Side-chain swaps in a minibinder against translation initiation factor IF-3

A tyrosine was the only aromatic residue at the binding site on translation initiation factor IF-3 from Hyphomonas neptunium. It sat on a helix rich in charged side chains, and the site continued across valine-bearing strands and several loops.

Target sequence: MARRPEADAPPKKQAGPRINEEIRAAKVLLIDENGEKQGVMPLAAALDAAREASMDLVEVSAGQETPVVKILDYGKLRFEERKKKAAARKKQKSSELKEIKIRPNIDTHDYEVKARAIARFFEEGDKVKITLRFRGREMAHQHLGMELLEKVKKDFEETAKVELEPKLEGKQMTMVLAPR

Starting binder, 93 residues: SEQESFVAQQEERARAAYAEEEDPEVRRDYERALELIERMREAAKDPRRAEELRRLLEELRRLAEKYPVNVGMVMIKEQGIVMLWFLEEEARQ

Predicted structure:
Amino acid sequence: MARRPEADAPPKKQAGPRINEEIRAAKVLLIDENGEKQGVMPLAAALDAAREASMDLVEVSAGQETPVVKILDYGKLRFEERKKKAAARKKQKSSELKEIKIRPNIDTHDYEVKARAIARFFEEGDKVKITLRFRGREMAHQHLGMELLEKVKKDFEETAKVELEPKLEGKQMTMVLAPR
Amino acid sequence: SEQESFVAQQEERARAAYAEEEDPEVRRDYERALELIERMREAAKDPRRAEELRRLLEELRRLAEKYPVNVGMVMIKEQGIVMLWFLEEEARQ
Repeated sequence: MARRPEADAPPKKQAGPRINEEIRAAKVLLIDENGEKQGVMPLAAALDAAREASMDLVEVSAGQETPVVKILDYGKLRFEERKKKAAARKKQKSSELKEIKIRPNIDTHDYEVKARAIARFFEEGDKVKITLRFRGREMAHQHLGMELLEKVKKDFEETAKVELEPKLEGKQMTMVLAPR
Repeated sequence: SEQESFVAQQEERARAAYAEEEDPEVRRDYERALELIERMREAAKDPRRAEELRRLLEELRRLAEKYPVNVGMVMIKEQGIVMLWFLEEEARQ
């Protein structure tokens, strides 16, 4: 490790550079909103210049006694960034819940067909609700339904996590798996 | 030096912003930007390397233009600009 970063500021309550009243110096070197150096001046004067521009004063360099500050619309920058991040998270959270229905007595071939469909849904970022419906005499064999759902859970153990454990509700047994 | 301490502070702030990025392309561009600012930090140690610092800054500016409302990228670019100004001030002395 080349070097440990110094903790030069008070403990942060939020990430980011010091802005406006957070800047602690008697004098600063001001860069205006157009990127032009305005020279060394009292902090109060730089704050006034930022206010007249309807913008913020942002610390961009920590000099010995004269930090460099720049006039930026930091509030707008933070707002637009949050808006863009929120939109991206909303798209990511729009995964669907797919339902796969399986009979308690499913044979190996049909099981493999269902398993491939389940795998595809996980690859697409979707959750899968697996439903077993018992009919007539099948109710006497509820243990087979539980065993089947345990098999599914094991078969997808490395690619999915259990969101809803297998449970019987009336004539249906249901489990929900979500991709890892 | 003062420039080295300042760069270390800004690098930590940029890394914090980077840790929150989840878009793979943006993360790769952040990693590149962090590499650039690190190379600029090393070049800033020697006033004779001002031309190298200018070339690195131009690459950093082009990278930041892809993300005009990304706080971390904007601040990394601003740090690079100030770094060059301090180096050029030292060279004139």

All the structures and binding effects described here were predicted by computation, and none was measured.

The starting binder engaged mainly through helix 4. Its V71 lay against Y74, L77, R78 and E81 of the target helix, and its M75 against target P17 and V58. Farther along, binder E78 formed a salt bridge with target K70, while binder V82, W85 and F86 reached the strands. From helix 1, F6 covered target V60, S61 and A62. Each variant was built on the best design up to that point, called the parent sequence, and compared with it.

Variant 1 swapped E to K at position 2 and I to L at position 81, and predicted affinity increased. In helix 1, E2 had only grazed target A62 and G63, whereas the lysine rested against Q64. Position 81, in helix 4, made no lasting contact with either side chain. The new loop contact may have helped, but neither swap was tested alone. Both entered the parent sequence.

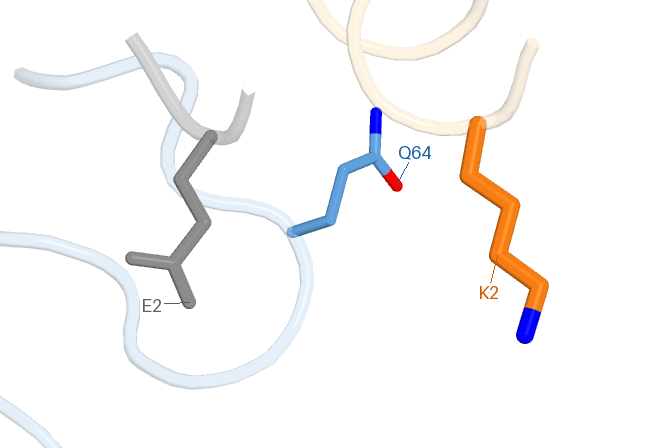
E to K at position 2 is shown near target Q64, with the old binder laid onto the new pose, the old side chain gray, the new one orange and the target blue. Throughout, dashed lines are the polar contacts of just the one model drawn; some don't hold up in repeat predictions, and the text doesn't count them.

Variant 2, with Y to F at position 30 and F to Y at position 86, was predicted to be neutral. Position 30, in helix 2, stayed off the interface, and either ring at position 86 lay against target V68. The hydroxyl groups apparently mattered little, and the parent sequence was retained.

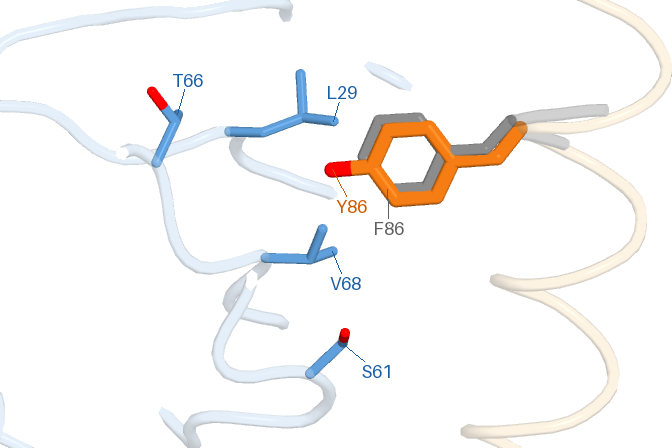
F to Y at position 86 is shown with target L29, S61, T66 and V68.

Variant 3 combined K to I at position 2 with S to N at position 5 and came out about level in the prediction. Isoleucine met target Q64 as lysine had, suggesting that this contact needed no positive charge. Position 5 had no stable partner, and binder V82 lost a contact with target S61. Neither swap was kept.

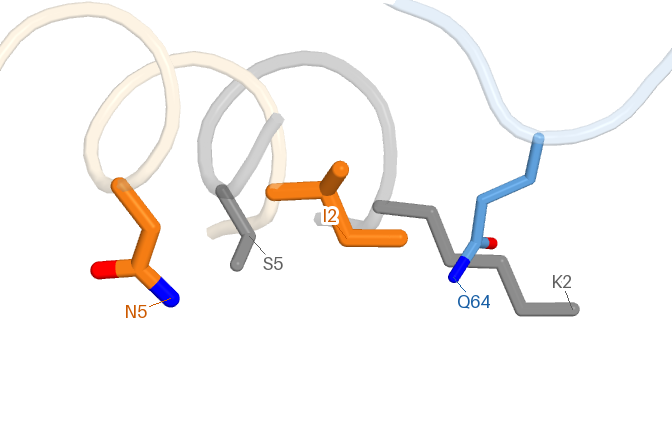
K to I at position 2 and S to N at position 5 are shown with target Q64, the old binder laid onto the new pose.

Variant 4 carried Q to S at position 3, V to N at position 69 and E to Y at position 78, and predicted affinity decreased. S3 settled against target G63, and loop residue 69 still touched target E80. Y78 stayed against target V60 and K70 but, being uncharged, gave up the salt bridge to the lysine. That loss was a plausible cause, though not an isolated one, and the variant was dropped.

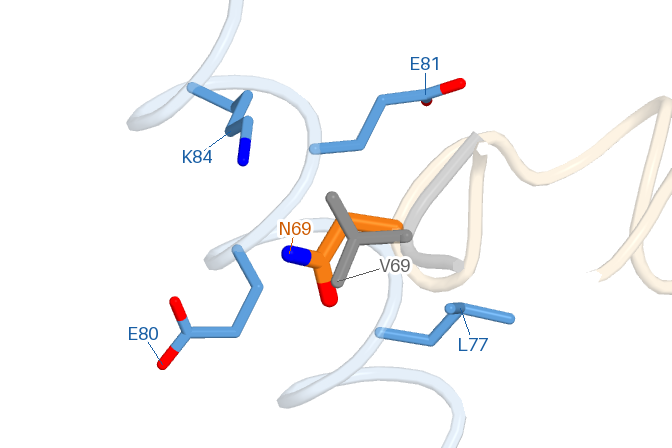
V to N at position 69 is shown with target L77, E80, E81 and K84.

Variant 5 swapped E to I at position 4, A to L at position 16 and V to Y at position 71, and came out far behind in the prediction. E4 had made no lasting contact and A16 had only brushed target A15, but V71 had nestled against the target helix, its backbone hydrogen-bonded to E81. A tyrosine may have been too bulky there. The variant could not be placed reliably on the target, so this remained a guess, and the swaps were discarded.

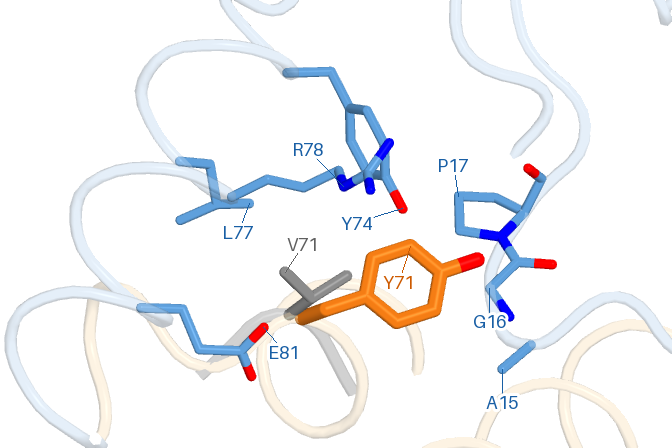
V to Y at position 71 is laid onto the parent's pose near target P17, Y74, L77, R78 and E81.

Variant 6, with E to W at position 22 and M to R at position 75, was predicted to be strongly deleterious. Binder E22, in a loop, had scarcely reached target Q92, while M75 had covered the nonpolar patch of target P17, V58 and V60. Burying a charge there would probably be costly, although no dependable bound structure emerged to show it. The parent sequence stood.

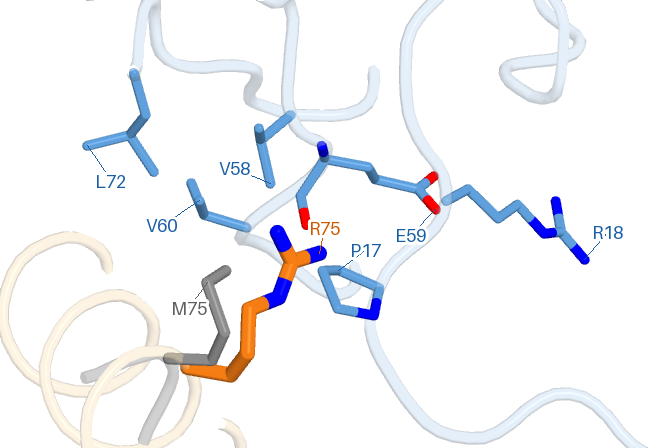
M to R at position 75 is laid onto the parent's pose near target P17, R18, V58 and V60.

Variant 7 introduced F to H at position 6, E to Y at position 12 and V to L at position 71, and predicted affinity decreased sharply. F6 had lain against target E59, S61 and A62, and E12 had skimmed K13. The new binding geometry was uncertain. Together with variant 5, the result hinted that position 71 had little room for anything larger than valine, but the other swaps could have contributed. None was kept.

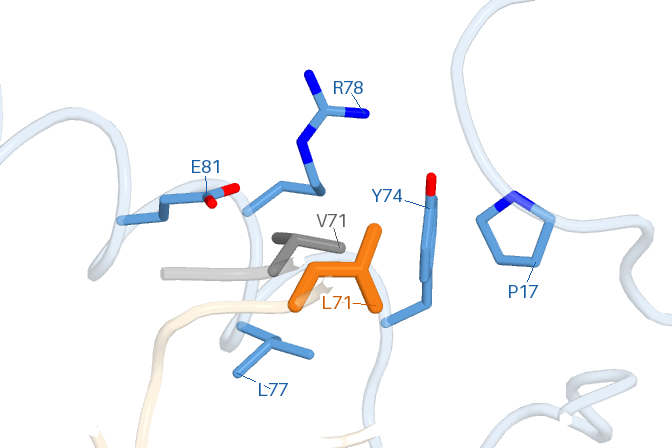
V to L at position 71 is shown with target P17, Y74, L77, R78 and E81.

Variant 8 swapped R to L at position 13, E to N at position 22 and Q to V at position 79, leaving predicted affinity about unchanged. Leucine kept the contact with target G16 and removed a positive charge from beside target R18, while the other two positions were marginal to the interface. Binder Q10 gained a hydrogen bond to the backbone of target V60, and binder V82 lost touch with S61. Small gains and losses may have cancelled, and the parent sequence stayed as it was.

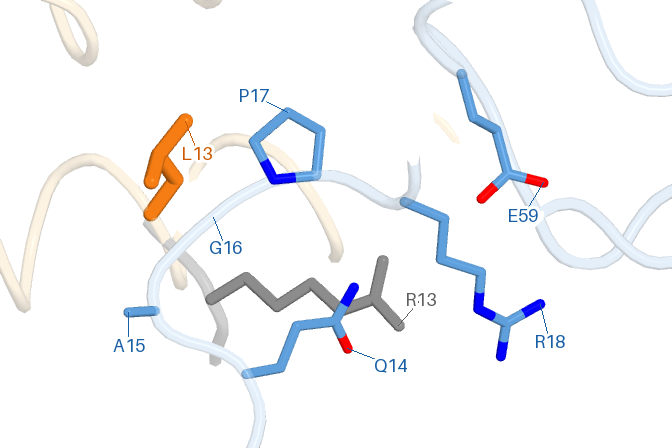
R to L at position 13 is shown with target Q14, A15, G16, P17 and R18.

Variant 9 paired Q to E at position 9 with Y to H at position 67 and was predicted to be beneficial. The glutamine in helix 1 had hydrogen-bonded to target R18, and the similarly sized but negative glutamate formed a salt bridge instead. Binder Q79 also settled against target V60. Since loop position 67 stayed clear of the target, the charge pair was the likelier explanation, though unproven. Both swaps were carried forward.

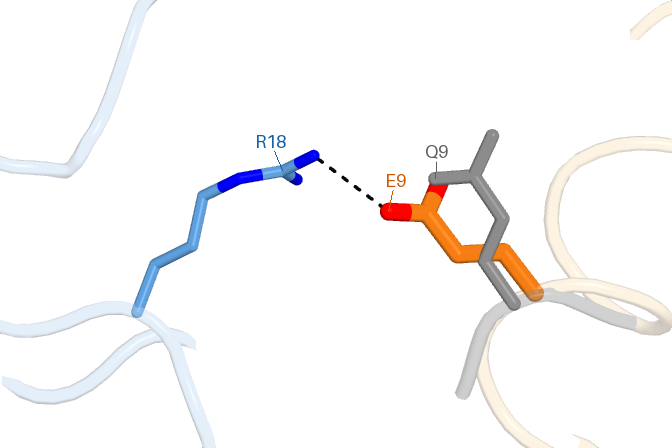
Q to E at position 9 is shown with target R18.

Variant 10, with K to V at position 2 and F to L at position 6, came out ahead in the prediction. Position 2 by then had no lasting contact as either residue. F6 had rested on target A62, whereas L6 hydrogen-bonded through its backbone to target R18. Binder V7 took up contact with A62, and binder Q10 and R13 gained hydrogen bonds to the target backbone at A62 and G16, respectively. The smaller side chain may have let helix 1 sit more snugly. Both swaps joined the parent sequence.

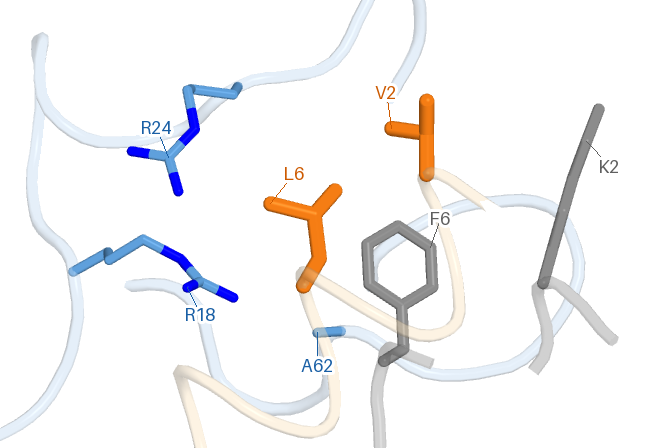
F to L at position 6 and K to V at position 2 are shown with target R18, R24 and A62, the old binder laid onto the new pose.

Variant 11 swapped V to Y at position 69 and M to L at position 75, with a large decrease in predicted affinity. V69 had touched target E80, E81 and K84, while the tyrosine touched L77 and E80. L75 kept target P17 but lost V58 and V60, suggesting that branched leucine lacked methionine's reach. Several of the new helix 1 contacts also disappeared, and the variant was set aside.

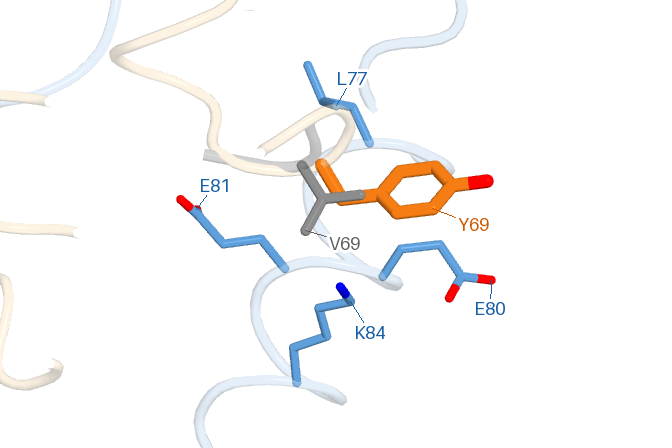
V to Y at position 69 is shown with target L77, E80, E81 and K84.

Variant 12 carried L to Y at position 6 and R to P at position 13 and was predicted to be deleterious. R13 had run along the target loop from Q14 to R18, making hydrogen bonds there and a salt bridge to target E22. Proline, which cannot donate hydrogen bonds and tends to distort helices, touched only G16. Y6 lay on target A62 without the backbone bond to R18, and binder E9 lost its salt bridge. Either swap could have unsettled helix 1, and neither was kept.

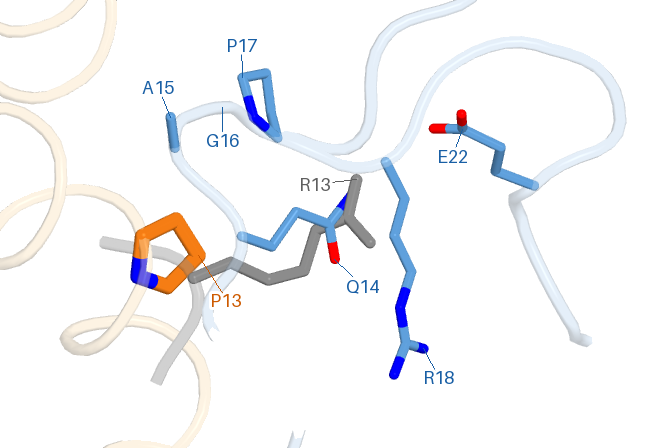
R to P at position 13 is shown with target Q14, A15, G16, P17, R18 and E22.

Variant 13 swapped E to F at position 9, G to V at position 80 and F to V at position 86, and predicted affinity increased. The binder shifted on the target, with F9 lying against S61 and A62 in place of the salt bridge to R18. Position 80 remained off the interface, and V86 gave up the ring's contacts with target L29 and V68. Binder R13 gained hydrogen bonds to the backbone of target Q14 and A15, and binder W85 gained target I31, while binder L6, V7 and Q10 lost contacts. The new fit apparently outweighed the losses, though no single swap could be credited. All three were carried forward.

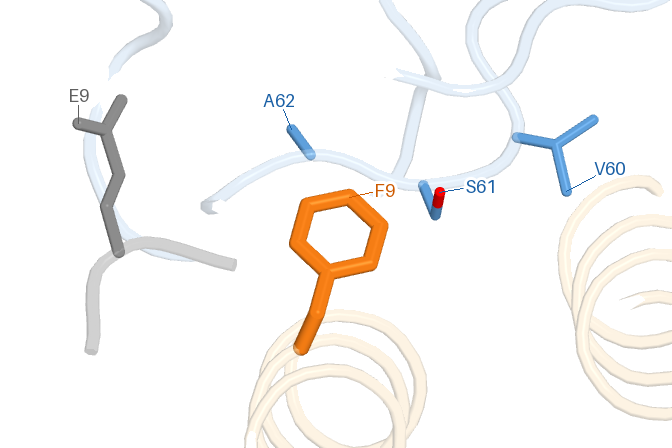
E to F at position 9 is shown with target V60, S61 and A62, the old binder laid onto the new pose.

Variant 14, with V to T at position 2, N to T at position 70 and M to N at position 75, fell far behind in the prediction. Positions 2 and 70 made only glancing contacts before and after. The short, polar N75 kept target P17 and hydrogen-bonded to Y74 but no longer reached V58 or V60, and binder Q79 lost its hydrogen bond to the V60 backbone. The new polar contact probably could not repay the lost nonpolar ones. The parent sequence was retained.

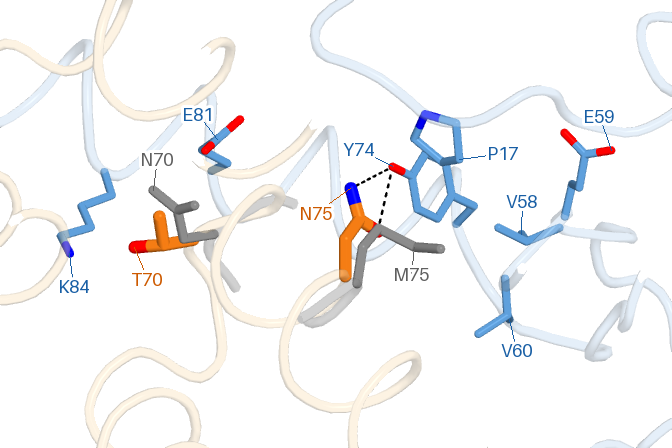
M to N at position 75 and N to T at position 70 are shown with target P17, V58, V60, Y74, E81 and K84.

Variant 15 combined V to Q at position 71, G to N at position 72 and V to T at position 82, and was predicted to be highly deleterious. Q71 added hydrogen bonds to target Y74 and E81, N72 found no stable partner, and T82 still met target V68. Elsewhere, binder M75 lost target V60, binder E22 lost a salt bridge to R89, and binder R13 lost its bond to Q14. Polar groups must shed water to enter an interface, which may have cost more than the new bonds returned. The swaps were discarded.

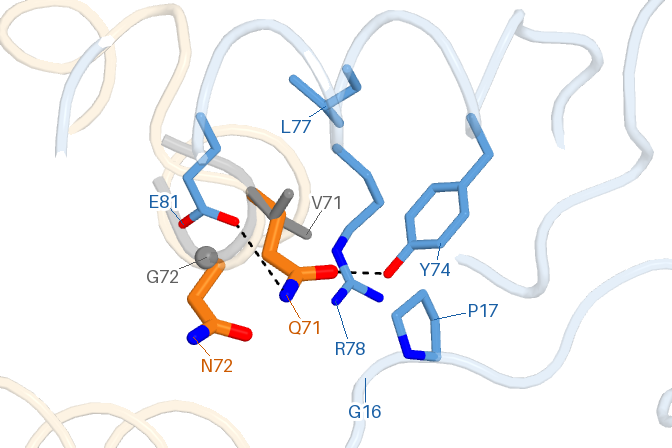
V to Q at position 71 and G to N at position 72 are shown with target P17, Y74, L77, R78 and E81.

The best design overall was variant 13, which came out far ahead of the start in the prediction and had a confidently modelled interface. It differed from the starting binder in having V2, L6, F9, H67, V80, L81 and V86.

Final binder: SVQESLVAFQEERARAAYAEEEDPEVRRDYERALELIERMREAAKDPRRAEELRRLLEELRRLAEKHPVNVGMVMIKEQVLVMLWVLEEEARQ

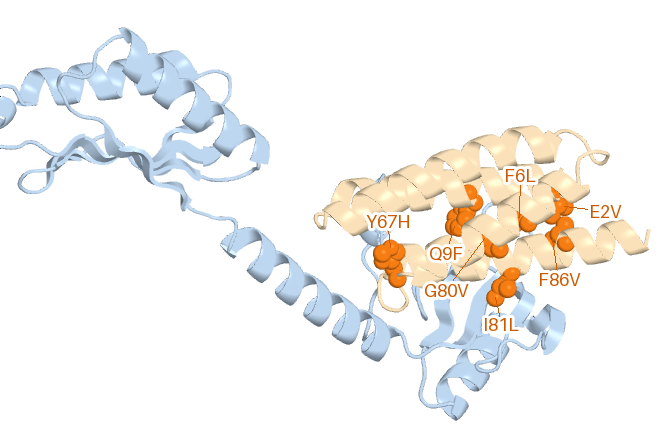
The final complex is shown with the target pale blue, the binder pale orange and the side chains that differ from the start as orange spheres.

The predictions favored a binder that kept the core of helix 4: a compact valine at position 71 against target Y74, L77 and E81, a long, flexible, nonpolar methionine at 75 across P17, V58 and V60, and a glutamate at 78 paired with K70. Binder V74, V82 and W85 extended that surface. Every variant with a larger or polar residue at 71, a charged, branched or short polar residue at 75, or tyrosine at 78 fell behind, as did those replacing V69, always alongside other swaps.

Each predicted gain included a swap in helix 1. The favored combination there was leucine at position 6, phenylalanine at 9 against target S61 and A62, and arginine at 13 bonding to the target loop backbone. Leucine at 13 was tolerated in an earlier parent, whereas the variant with proline was disfavored. Overall, the predictions favored adjusting helix 1 against the target loops while avoiding extra bulk or polarity in the nonpolar center of the interface.